# Pairing a minibinder with a strand of CarD

An exposed β-strand poses a particular chemical problem: its backbone offers hydrogen bonds to almost any sequence, so a partner must gain specificity from the surrounding side chains. On CarD, an RNA polymerase-binding transcription factor from Thermaceae, these were a mixture of aromatic, aliphatic and basic groups.

Target sequence: MSEYRPGDKVVLPPYGVGVVAGIAQRSVAGSDRAYYQVDFPGTRSKAFVPVEASQTTRLRRALSDEQVPEILGLLKEGRLPLPRQWAARHRKTTEILAEGDPFRIATLAGQLRAWEVEKGLPDLDRQALRRAMHLLAEEISQVKGVSLDEARALFEEAVGESLN

Starting binder, 86 residues: DPLGAVEIEIHPQPTWEDGELVLYTYTFEGGRLVSREKVSDEERAEFERQFNETYSPEERERLREEYERQAERFARLYREFERRRQ

All structures and binding changes here were computed, not measured. Initially, the binder's first strand paired with CarD's Lys46 and Phe48, preceded by an N-terminal loop. A script chose each step's mutations and applied them to the incumbent, the best design so far.

## Step 1

With Glu9Tyr and Ile10Glu, predicted affinity rose, giving a new incumbent. Glu9 had reached only CarD's Tyr15; the tyrosine lay against Tyr15, Phe40, Ser45 and Ala47 and hydrogen-bonded to Ser45. Glu10 kept the strand pairing and added a salt bridge to CarD's Arg26. The binder also repositioned, its Glu7 losing polar links to CarD's Arg33 and Tyr35, so credit could not yet be assigned.

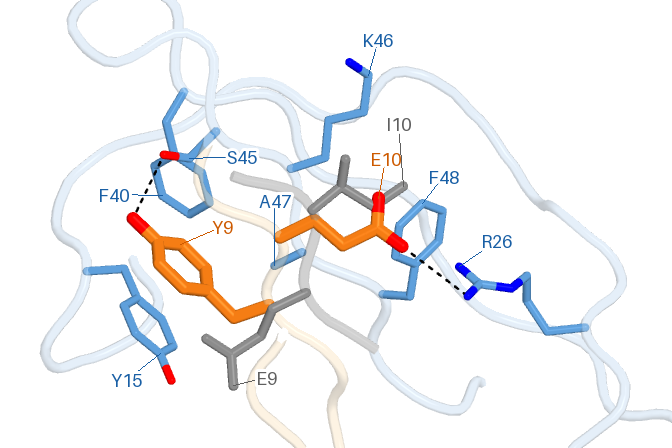
Glu9Tyr and Ile10Glu near CarD's Tyr15, Arg26 and Phe40, with old side chains gray, new ones orange and target residues blue. Only one of the repeated predictions is pictured each time, with dashes for its possible hydrogen bonds; the text goes by what most predictions agree on, which may be fewer bonds.

## Step 2

The modelled effect of Glu7Val was beneficial, and it was kept. In the binder's loop, glutamate had leaned on CarD's Val49; valine reached Thr57 as well. A compact, nonpolar group probably suited this spot better than an unpaired charge.

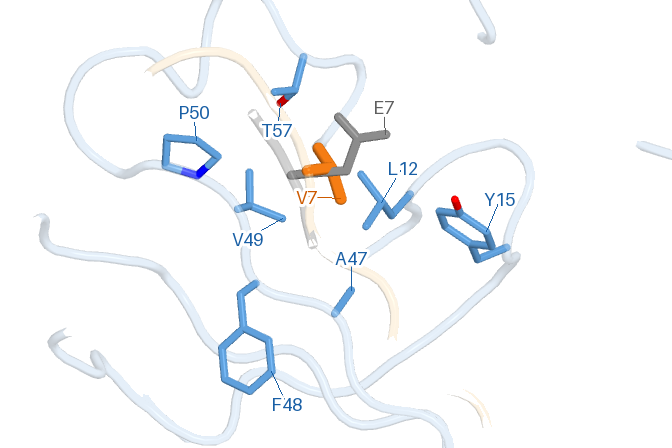
Glu7Val beside CarD's Val49 and Thr57.

## Step 3

Val7Ala, Tyr9Phe and Pro12Asp together seemed to hurt predicted binding severely and were discarded. Ala7 lost valine's contacts, and Phe9 lost CarD's Phe40 and the Ser45 hydrogen bond. Asp12 gained a salt bridge to CarD's Arg44, but the binder moved and its Gln50 released that arginine. No single culprit could be named.

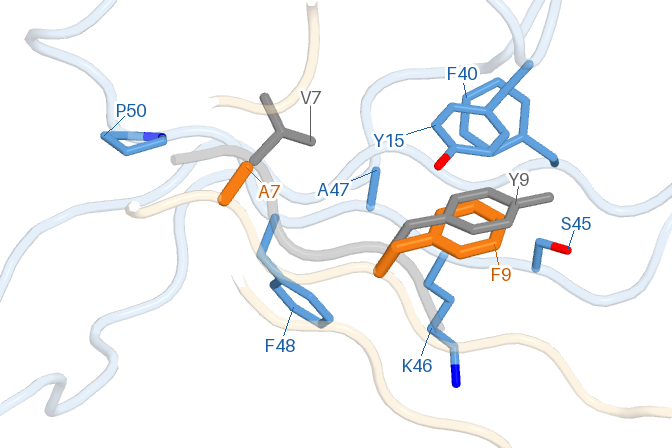
Tyr9Phe and Val7Ala near CarD's Tyr15, Phe40 and Pro50.

## Step 4

When the binder carried Gly4Ala, Val6Gly and Tyr9Phe, computed affinity held steady, and the incumbent stayed. Loop positions 4 and 6 contributed little contact before or after. Phe9 kept all four of tyrosine's CarD neighbours without the hydrogen bond, suggesting that the ring mattered more than the hydroxyl.

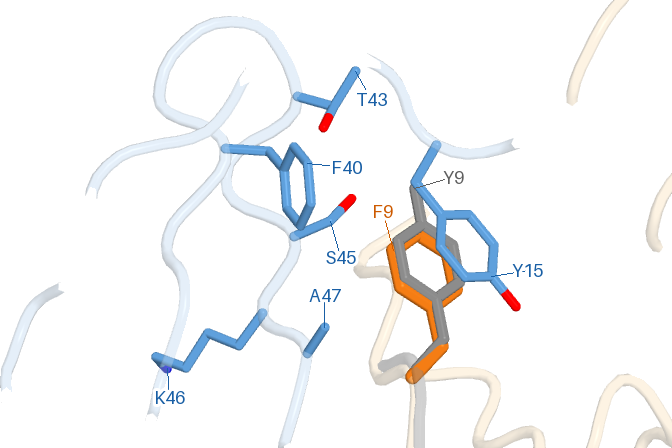
Tyr9Phe among CarD's Tyr15, Phe40, Ser45 and Ala47.

## Step 5

No effect on affinity was expected from Val6Gly with Pro12Lys, and neither was kept. Position 6 remained peripheral. Lys12 traded proline's contacts with CarD's Arg44 and Ser45 for backbone hydrogen bonding to Arg44, while the binder's Gln50 lost its bond there, perhaps an even exchange.

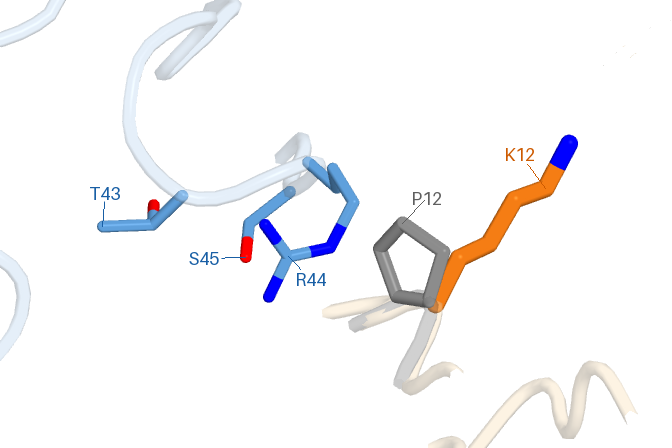
Pro12Lys beside CarD's Thr43, Arg44 and Ser45.

## Step 6

Val7Ala alone appeared to weaken modelled binding and was rejected. Alanine only grazed CarD's Val49 and Thr57, where valine had nestled, presumably because one methyl group could not fill the space.

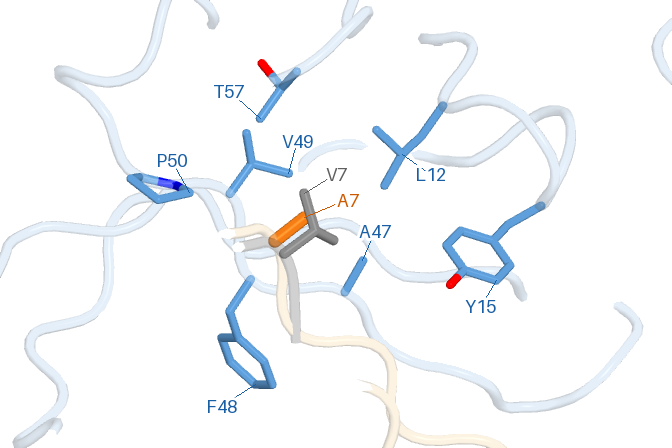
Val7Ala near CarD's Val49 and Thr57.

## Step 7

With Ile8Glu and Glu10Ala, predicted affinity fell sharply, and the incumbent stood. Ile8 had rested against CarD's Arg26, Tyr35 and Phe48, and Glu10 had paired with Arg26. The mutant could not be placed reliably, leaving no new contacts to interpret. Putting a charge against that aromatic surface was a plausible cause, though not an isolated one.

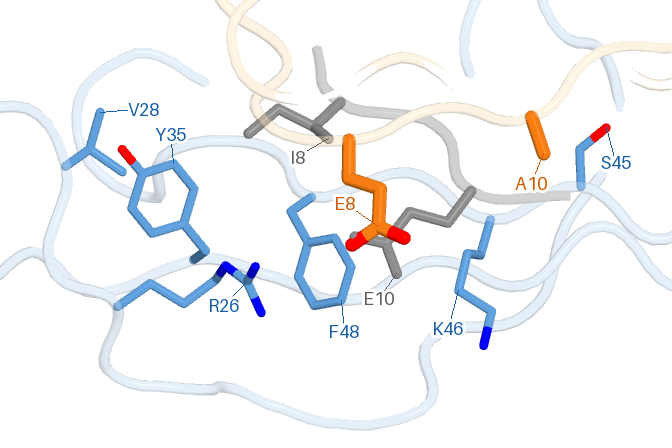
Ile8Glu and Glu10Ala with CarD's Arg26, Tyr35 and Phe48.

## Step 8

The computed effect of Val7Thr, Glu10Gln and Gln50Glu was negligible, so none was retained. Thr7, shaped like valine but more polar, made only glancing contacts. Gln10 lost the salt bridge to CarD's Arg26, while helical Glu50 turned a hydrogen bond with CarD's Arg44 into a salt bridge. Gains and losses may have cancelled.

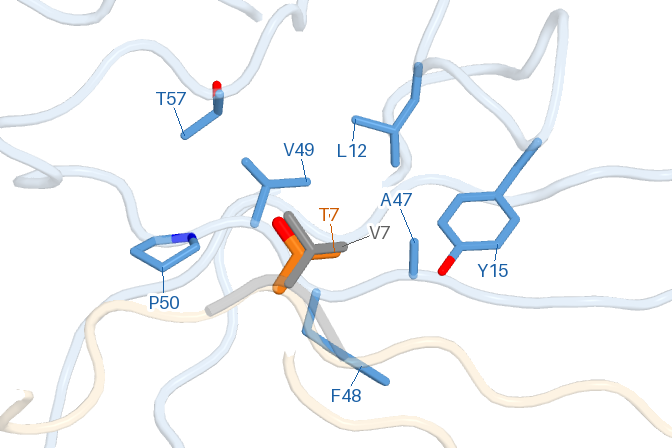
Val7Thr near CarD's Leu12, Val49 and Pro50.

## Step 9

Asp1Asn, Ile8Val and Gly31Asp looked neutral for predicted binding and were set aside. Asn1 gave up a salt bridge to CarD's Arg33, and Asp31 found no lasting partner. Val8 exchanged CarD's Arg26 and Tyr35 for Val28 but preserved both side-chain and backbone contact with Phe48, so a smaller branched hydrophobe apparently sufficed.

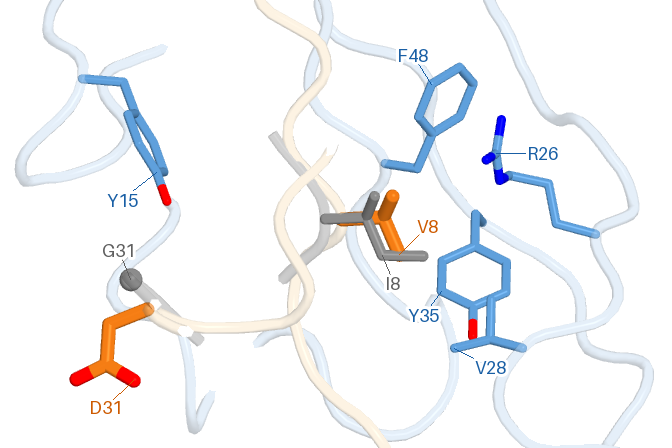
Ile8Val and Gly31Asp with CarD's Tyr15, Val28 and Phe48.

## Step 10

Given Leu3Gly, the binder's expected affinity was essentially unchanged, as was the incumbent. Leucine's contact with CarD's Val28 disappeared, while the binder's Ala5 settled against CarD's Pro50. The leucine seemed dispensable.

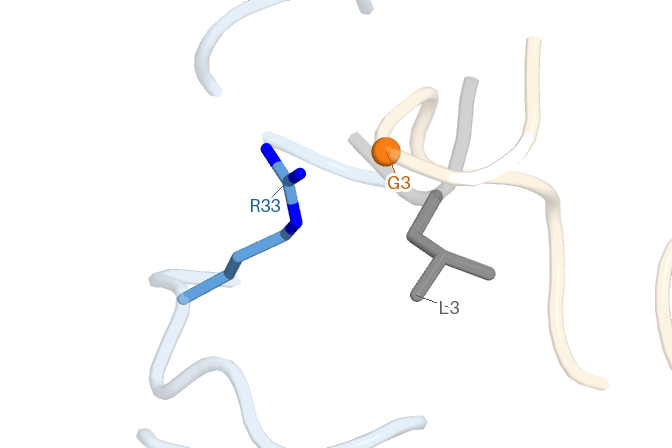
Leu3Gly near CarD's Arg33, with the old binder overlaid on the new pose.

## Step 11

The predicted effect of Leu3Gly, Gly4Leu and Val6Gly was favorable, and this became the incumbent. Gly4 had hovered near CarD's Arg33 and Pro50; Leu4 instead lay against Leu12 and Tyr15. The binder's Gly3 made a backbone hydrogen bond with CarD's Arg58, its Asp1 formed a salt bridge there, and Gly6 stayed peripheral. Neither glycine had helped earlier, which pointed to the new hydrophobic contact, although the glycines may have let the loop reach it.

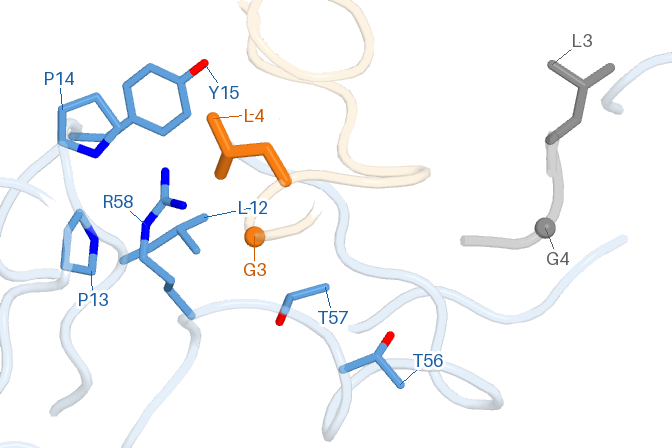
Gly4Leu and Leu3Gly near CarD's Leu12, Tyr15 and Arg58, with the old binder overlaid on the new pose.

## Step 12

Reverting through Tyr9Glu seemed to harm computed binding and was rejected. Glutamate hydrogen-bonded to CarD's Tyr15 again but abandoned Phe40, Ser45 and Ala47. This single mutation supported a real contribution from the ring in step 1.

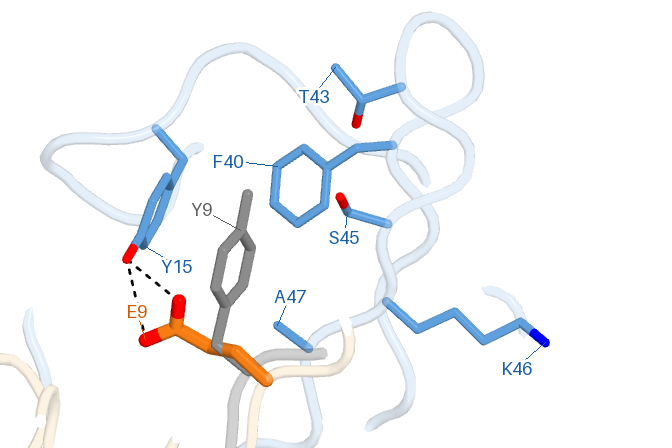
Tyr9Glu among CarD's Tyr15, Phe40, Ser45 and Ala47.

## Step 13

With Gly3Tyr and Val7Tyr, modelled affinity dropped, and the incumbent remained. Tyr7 extended valine's contacts to CarD's Leu12 and Pro50 and hydrogen-bonded to Thr57. However, Tyr3 leaned on CarD's Arg58 without glycine's backbone bond, and the binder's Leu4 lost CarD's Leu12. Either ring may have crowded the loop.

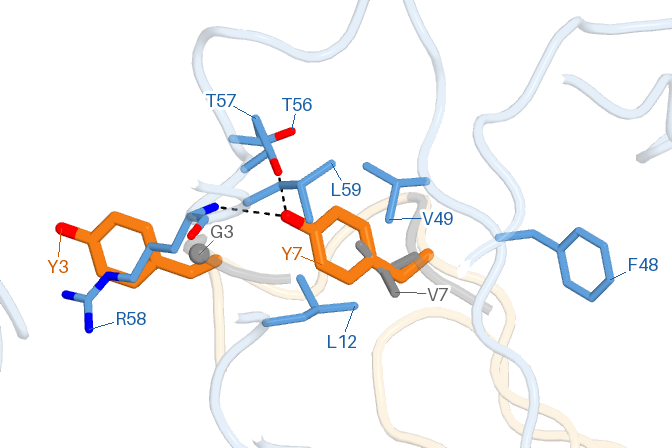
Val7Tyr and Gly3Tyr near CarD's Leu12, Thr57 and Arg58.

## Step 14

The expected effect of Tyr9Ala, His11Lys and Phe28Met was detrimental, and they were dropped. Ala9 retained only CarD's Tyr15, and Lys11 lost histidine's hydrogen bond to CarD's Ser45. Position 28, on the binder's second strand, merely brushed the target either way. Losing the ring at position 9 probably contributed, as in step 12.

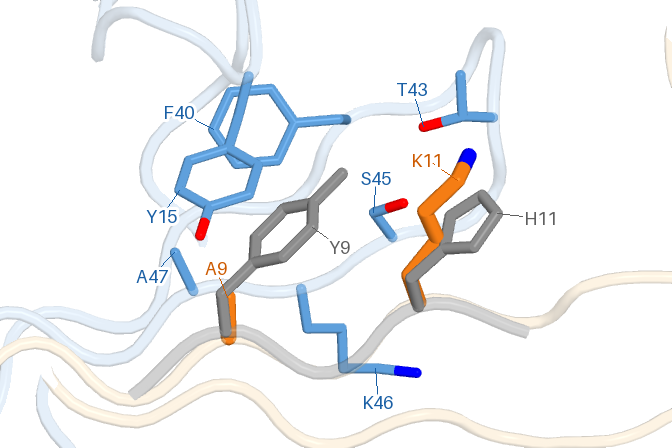
Tyr9Ala and His11Lys near CarD's Tyr15, Phe40 and Ser45.

## Step 15

Glu10Val appeared neutral for predicted binding and was not adopted. Valine maintained the backbone bond to CarD's Lys46 without the Arg26 salt bridge, suggesting that this charge pair added little, or that valine's preference for strands compensated.

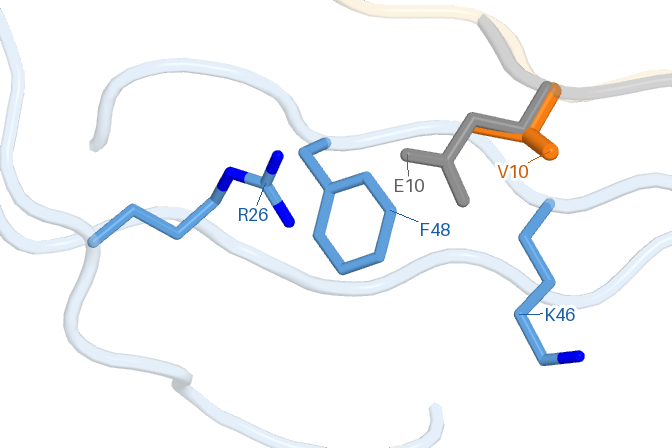
Glu10Val beside CarD's Arg26, Lys46 and Phe48.

## What CarD wanted from a binder

The best design came from step 11 and carried Leu3Gly, Gly4Leu, Val6Gly, Glu7Val, Glu9Tyr and Ile10Glu. Its interface was confidently modelled, and its predicted binding far exceeded that of the starting design.

Final binder: DPGLAGVIYEHPQPTWEDGELVLYTYTFEGGRLVSREKVSDEERAEFERQFNETYSPEERERLREEYERQAERFARLYREFERRRQ

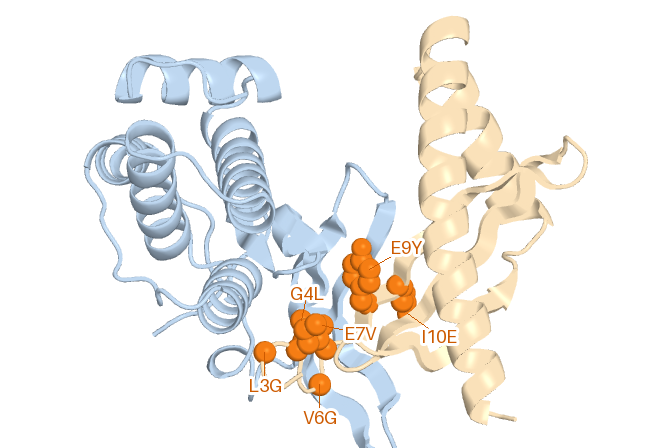
The final complex, with CarD pale blue, the binder pale orange and side chains that differ from the start as orange spheres.

The predictions favored a strand paired through binder positions 8 and 10 with CarD's Phe48 and Lys46, flanked by well-fitted hydrophobic groups. They preferred an aromatic ring at position 9 against CarD's Tyr15 and Phe40, a branched aliphatic residue at 8 against Phe48, and valine at 7 against Val49 and Thr57. Leucine at 4, accompanied by glycines at 3 and 6, engaged CarD's Leu12 and Tyr15. The salt bridge at position 10 seemed optional.

They argued against glutamate at 7 or 9 and alanine at 7. Glutamate at 8, alanine at 9 and tyrosines at 3 and 7 also looked best avoided, though each fared poorly only alongside other mutations.